The target is the PRC barrel domain of ribosome maturation factor RimM from Thermosynechococcus vestitus.

Target sequence: ANEYHLMDLIGLAVYHQGERVGEVVGLVNAGNDLLEVQLLDPAPKAPQSVYIPFVPAIVPVVDLAARRIEIDPPLGL

Starting nanobody binder, numbered sequentially along its chain: QLQLVESGGGLVQAGGSMRLSCAASRNIVVDTMGWHRQAPGKQRELVAKIFLGKADYADSVKGRFTISRDNTKNTVYLQMNSLKVEDTAVYYCAATDLTTLDLYWGQGTQVTVSS

The two are predicted to dock like this:
């Protein structure tokens, strides 16, 4: 069975514009799949994580061999 | 809910500088923040965006405008240098809640560049 999709995703390093910004720590289904990304060095009173829709427009690169993903957060449509 | 309030617009001579501010009603660390503008008779266009300290700019403003933010004040700034008459527009602060993809707009602030 292909149960690997969640387990393949946990621990992936998250990059934005070539810089590491966090790590995938979970996957939550809330109508659509959302990656839970633990932020790198969050400020004490700021959010510790962000939930990112797991869709190609926002997550254009998933590189399981390199254990990393690249995100491209939009501003508007 | 997210409310955005722009300030800092006005009249400036070509070649001058102006800084716009956008105060957010909540923490914006995980939002994509930025600025759009709309000149008379034109469609609204992206000027600059910023997410987790990384900025992108429209080609027409690259090298002249700088977006930044102060997360302790929940505020985004647009520093506009070497202003041109064609920069005349209403400038709107915008935010995308990355989780929901909801898009929020401020009321807009007029920037007028005179020759």
């Amino acid at each position: 069975a292909n149960e690997y999709h969640l387990m393949d995703l946990i621990g992936l390093a998250v990059y934005h514009q070539g810089e590491r910004v966090g790590e995938v720590v979970g996957l939550v289904n809330a109508g659509n799949d959302l990656l839970e990304v633990q932020l790198l060095d969050p400020a004490p009173k700021a959010p510790q994580s962000v939930y990112i829709p797991f869709v190609p427009a926002i997550v254009p690169v998933v590189d399981l061999a390199a254990r990393r993903i690249e995100i491209d957060p939009p501003l508007g449509l | 809910q997210l409310q955005l309030v722009e300030s800092g617009g006005g009249l400036v001579q070509a070649g001058g500088s102006m800084r716009l501010s956008c105060a957010a009603s909540r923490n914006i660390v995980v939002d994509t923040m930025g600025w759009h503008r709309q000149a008379p008779g034109k469609q609204r266009e992206l000027v600059a965006k910023i997410f987790l300290g990384k900025a992108d700019y429209a080609d027409s403003v690259k090298g002249r405008f700088t977006i930044s933010r102060d997360n302790t004040k929940n505020t985004v700034y647009l520093q506009m240098n070497s202003l041109k008459v064609e920069d005349t527009a209403v400038y709107y602060c915008a935010a995308t809640d990355l989780t929901t993809l909801d898009l929020y707009w401020g009321q807009g602030t007029q920037v007028t560049v005179s020759s």

All structures and outcomes here are computed predictions, and none has been measured.

The first candidate carries F51V, and its complex with the target is predicted to form less readily than that of the starting design, our initial baseline. In the binder's CDR2, F51 rests against target H16, I71 and P73. The valine variant cannot be placed reliably, but a short, branched side chain probably fails to span the surface that the ring covers. F51 stays.

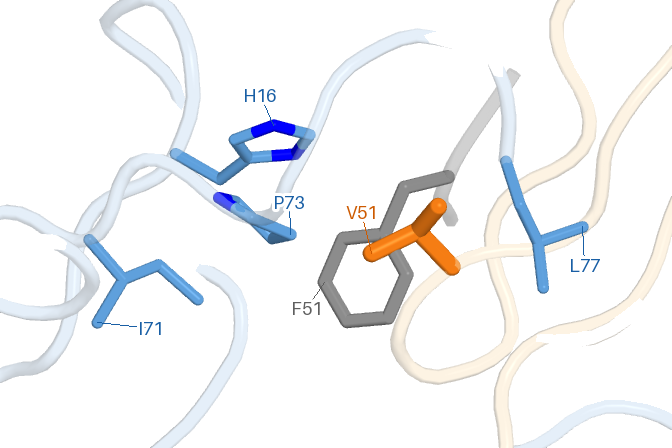
F51V is shown with target H16, I71, P73 and L77, with the old side chain gray, the new one orange and the target's residues blue. Each close-up shows one of several predicted models, with close polar atoms joined by dashes; the text goes by what most predictions agree on, which may be fewer bonds.

With T96V, the binder is expected to bind the target less avidly. T96, in CDR3, touches target P74 and L75 and hydrogen-bonds to the backbone of target G76. No dependable pose emerges for the variant. Valine is about the size of threonine, so it presumably gives up the hydrogen bond without offering any extra reach in return. The change is dropped.

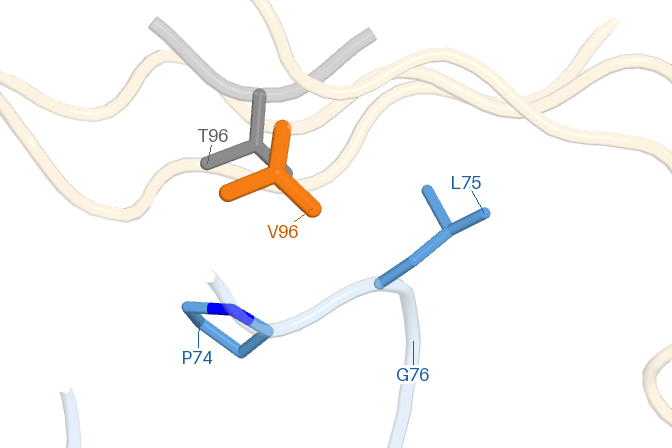
T96V is shown with target P74, L75 and G76.

In predicted binding, L98D makes the binder far inferior to the baseline. L98, also in CDR3, nestles against target I52, I58 and P73, all nonpolar. The variant's placement is uncertain, but burying a charged carboxylate in such a patch would cost it its surrounding water and supply no partner. The leucine remains.

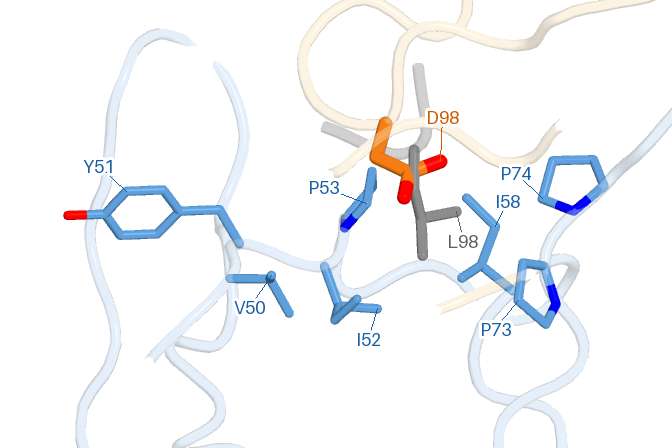
L98D is shown among target residues including I52, I58, P73 and P74.

If the binder undergoes T99L, its complex is predicted to form less readily. T99 in CDR3 lies against target Y51 and hydrogen-bonds to that residue's backbone. Leucine is bulkier and has no hydroxyl, and either difference could matter, since there is no trustworthy structure to separate them. The baseline keeps T99.

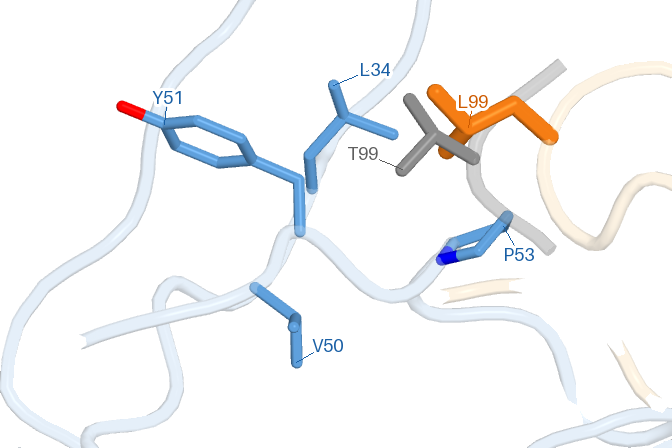
T99L is shown with target L34, V50, Y51 and P53.

With G34E, the binder is modelled as binding far less avidly. G34 in CDR1 only grazes target L75, and the glutamate variant finds no convincing pose. A likely reading is that glycine leaves room for the target's leucine, whereas a long, charged side chain crowds it. A residue with little contact can still matter through its small size, and G34 is retained.

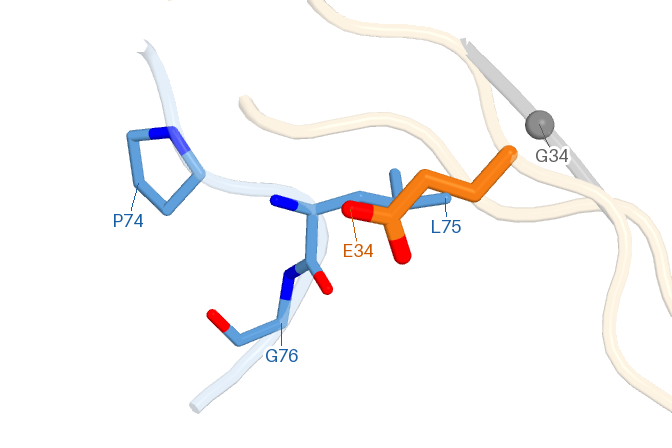
G34E is laid onto the earlier design's pose beside target P74, L75 and G76.

L101H leaves the binder inferior to the baseline in computed binding. L101 in CDR3 makes a hydrophobic contact with target I58. Where histidine would sit is unresolved, though its flat, polar ring is plausibly a poorer match for isoleucine. This candidate is set aside.

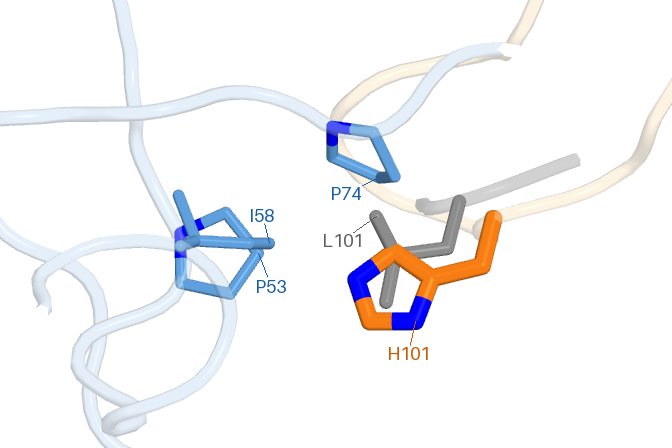
L101H is shown with target P53, I58 and P74.

If the binder undergoes K54G, its complex is expected to form more readily. K54 in CDR2 lies along target H16 and E19 and forms a salt bridge with the latter, while glycine merely brushes target H16 and Q17. New contacts appear elsewhere: binder T32 meets target P73, binder F51 makes a backbone hydrogen bond to target H16, and binder D56 meets target Q17. Glycine's flexibility may let the loop settle more comfortably, outweighing the lost salt bridge. This candidate becomes the baseline.

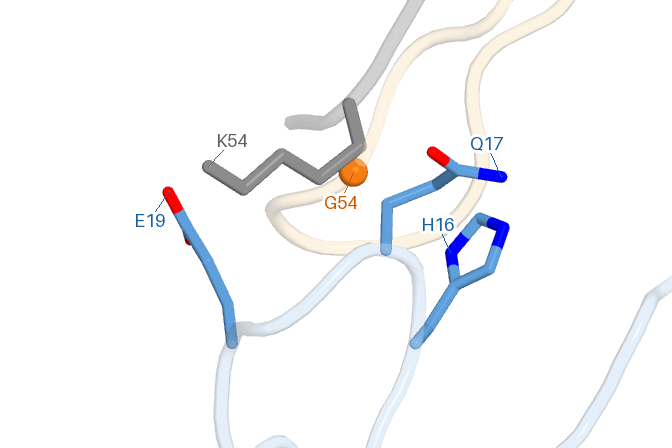
K54G is shown with target H16, Q17 and E19.

With L98D, now made on the new baseline, the binder is again predicted to bind far less avidly. Here L98 contacts target I52, I58, P73 and P74, and the aspartate variant once more has no reliable placement. The altered CDR2 apparently does nothing to make a charge tolerable on this oily patch, so L98 stays.

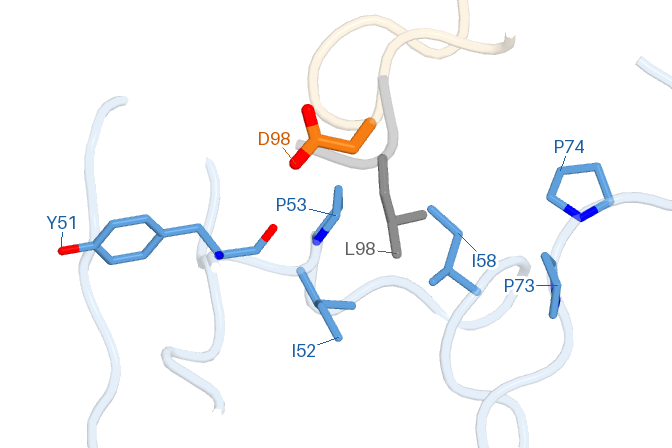
L98D is shown with target Y51, I52, P53, I58, P73 and P74.

In terms of predicted binding, T96M makes the binder superior to the baseline. In that baseline, T96 touches target L75 and hydrogen-bonds to the backbone of target G76. Methionine forfeits the bond but stretches across target P74, L75 and G76. Set beside T96V, this suggests that the hydroxyl can go when a longer, flexible side chain repays the loss with nonpolar contact. T96M joins K54G in the baseline.

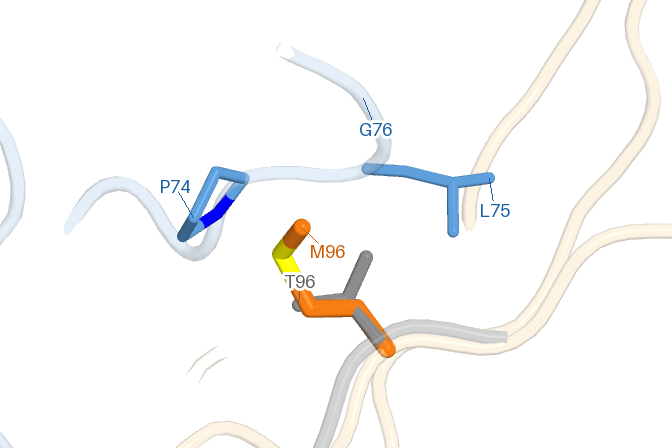
T96M is shown with target P74, L75 and G76.

If the binder undergoes G54K, restoring the original lysine, its complex is computed to form less readily. The lysine regains its contact with target H16 and its salt bridge to target E19, and binder A55 adds a backbone hydrogen bond to target Q17. However, binder T32 and L101 part from target P73 and P53 respectively, and binder F51 loses its backbone hydrogen bond to target H16. A salt bridge alone thus seems a poor guide to the fit of the whole loop. G54 is kept.

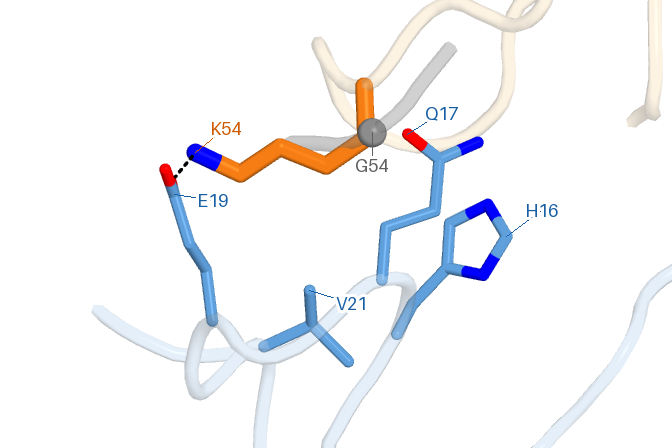
G54K is shown with target H16, Q17, E19 and V21.

With M33V, the binder is expected to bind about as well as before. Either side chain at this CDR1 position makes only glancing contact with target L75. Binder A55 gains a backbone hydrogen bond to target Q17, while the contact of binder T32 with target P73 and the backbone bond of binder F51 to target H16 disappear. Those two interactions therefore seem unlikely to explain the benefit of G54 by themselves. The baseline retains M33.

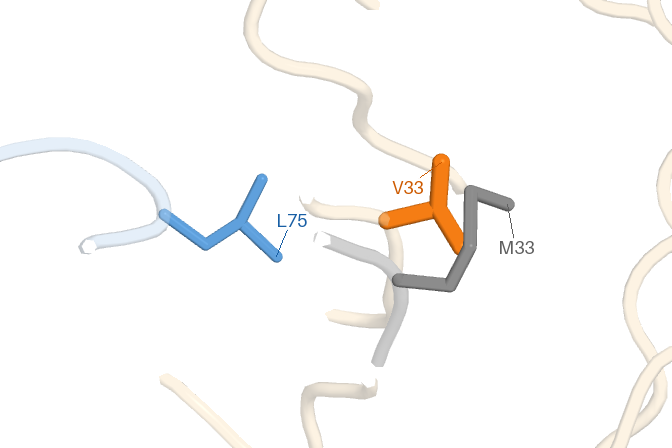
M33V is shown beside target L75.

N27Q makes the binder far inferior to the baseline in modelled binding. N27 in CDR1 scarcely reaches target P47, and the glutamine variant yields no credible complex. So faint a contact does not explain why one extra methylene group costs so much. The change is not carried forward.

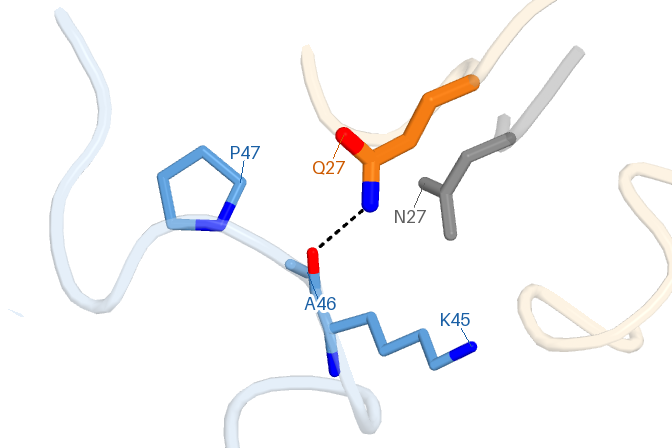
N27Q is shown with target K45, A46 and P47.

If the binder undergoes L98W, its complex is predicted to form far less readily. Leucine fits among target I52, I58, P73 and P74, whereas the tryptophan variant cannot be positioned with any certainty. Its rigid double ring is probably too large. Together with L98D, this suggests that the site selects for size and shape as well as hydrophobicity. L98 is retained.

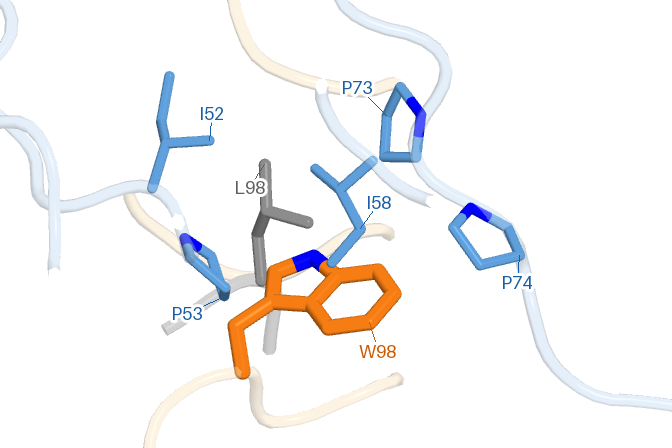
L98W is shown with target I52, P53, I58, P73 and P74.

With G53R, the binder is predicted to bind far more avidly. G53 in CDR2 only skims target E19 and V21, but arginine forms a salt bridge with that glutamate. Binder A55 also gains a backbone hydrogen bond to target Q17. Binder T32 and L52 lose touch with target P73 and L39 respectively, and the backbone bond from binder F51 to target H16 goes too. Position 53 seems a better place than 54 from which to pair with target E19, perhaps because the neighbouring glycine keeps the loop adaptable. G53R enters the baseline.

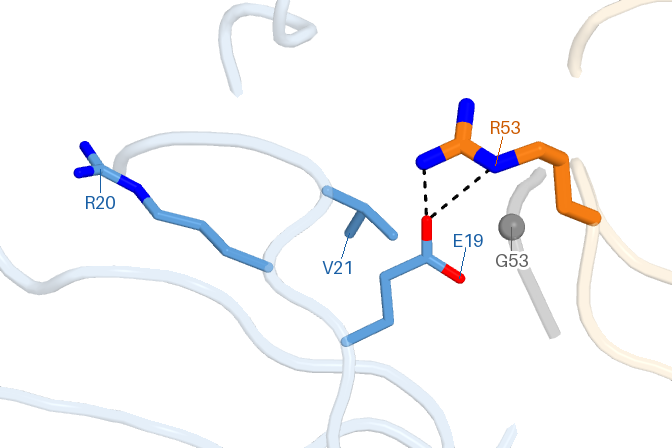
G53R is shown with target E19, R20 and V21.

In computed binding, L52N leaves the binder far inferior to the baseline. Both leucine and asparagine at this CDR2 position contact target V21, although a polar amide is a poorer partner for valine. Farther away, binder V29, L101 and L103 lose their respective contacts with target P47, P53 and L77. These scattered losses suggest that the leucine helps seat the whole binder, and it stays.

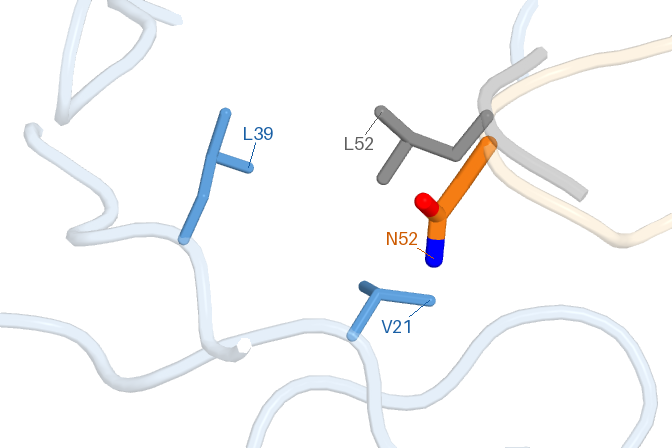
L52N is shown with target V21 and L39.

If the binder undergoes F51Y, its complex is expected to form far less readily. The binder's phenylalanine sits against target H16, I71 and P73, and the tyrosine variant has no well-defined pose. The added hydroxyl may clash or be buried without a partner. Since valine also fares poorly, the site appears to prefer an unsubstituted aromatic ring, and F51 remains.

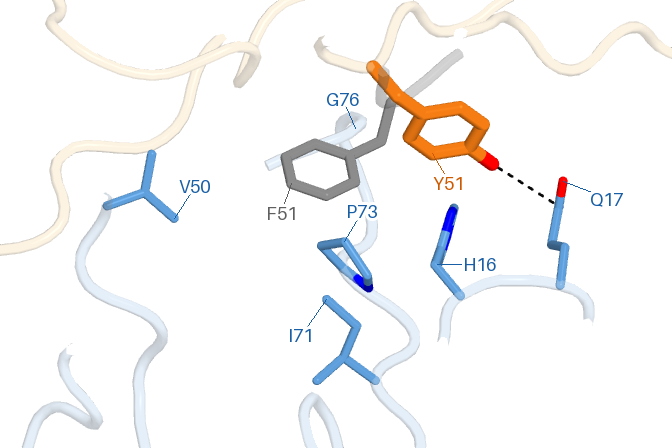
Binder F51Y is shown with target H16, Q17, V50, I71, P73 and G76.

The best design of the series carries G53R+K54G+T96M. It is predicted to bind far better than the starting design, and its interface is modelled with confidence.

Final sequence: QLQLVESGGGLVQAGGSMRLSCAASRNIVVDTMGWHRQAPGKQRELVAKIFLRGADYADSVKGRFTISRDNTKNTVYLQMNSLKVEDTAVYYCAAMDLTTLDLYWGQGTQVTVSS

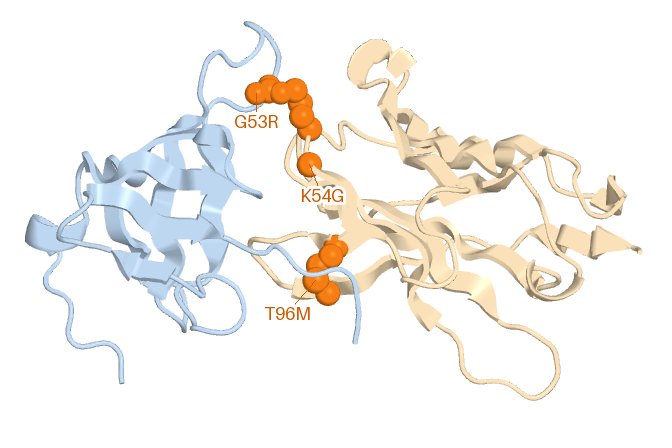
The whole final complex is shown with the target pale blue, the binder pale orange and the side chains changed by G53R+K54G+T96M as orange spheres.

The predictions favor a binder that wraps the target's loop from P73 to L77 in largely nonpolar contacts. Binder T32, H36, L46, K49, A94 and M96 surround target L75, and binder L103 covers target G76 and L77. Binder T32 and K49 also hydrogen-bond to this loop's backbone, and K49 pairs with target D72. Of these binder positions only 96 is varied, and it does best with a long, flexible methionine. Nearby in CDR3, the preferred residues are leucine at 98 against target P73 and P74, threonine at 99 against target Y51, and leucine at 101 against target P53 and I58.

In the binder's CDR2, the predictions favor phenylalanine at 51, a hydrophobic leucine at 52 beside target V21, arginine at 53 to pair with target E19, and glycine at 54. They disfavor charge or great bulk at binder position 98, a smaller or hydroxylated side chain at 51, polar replacements at 52 and 101, lysine at 54, valine at 96 and leucine at 99. They also argue for keeping binder N27 and G34, where larger replacements sharply reduce predicted binding even though the original residues hardly meet the target.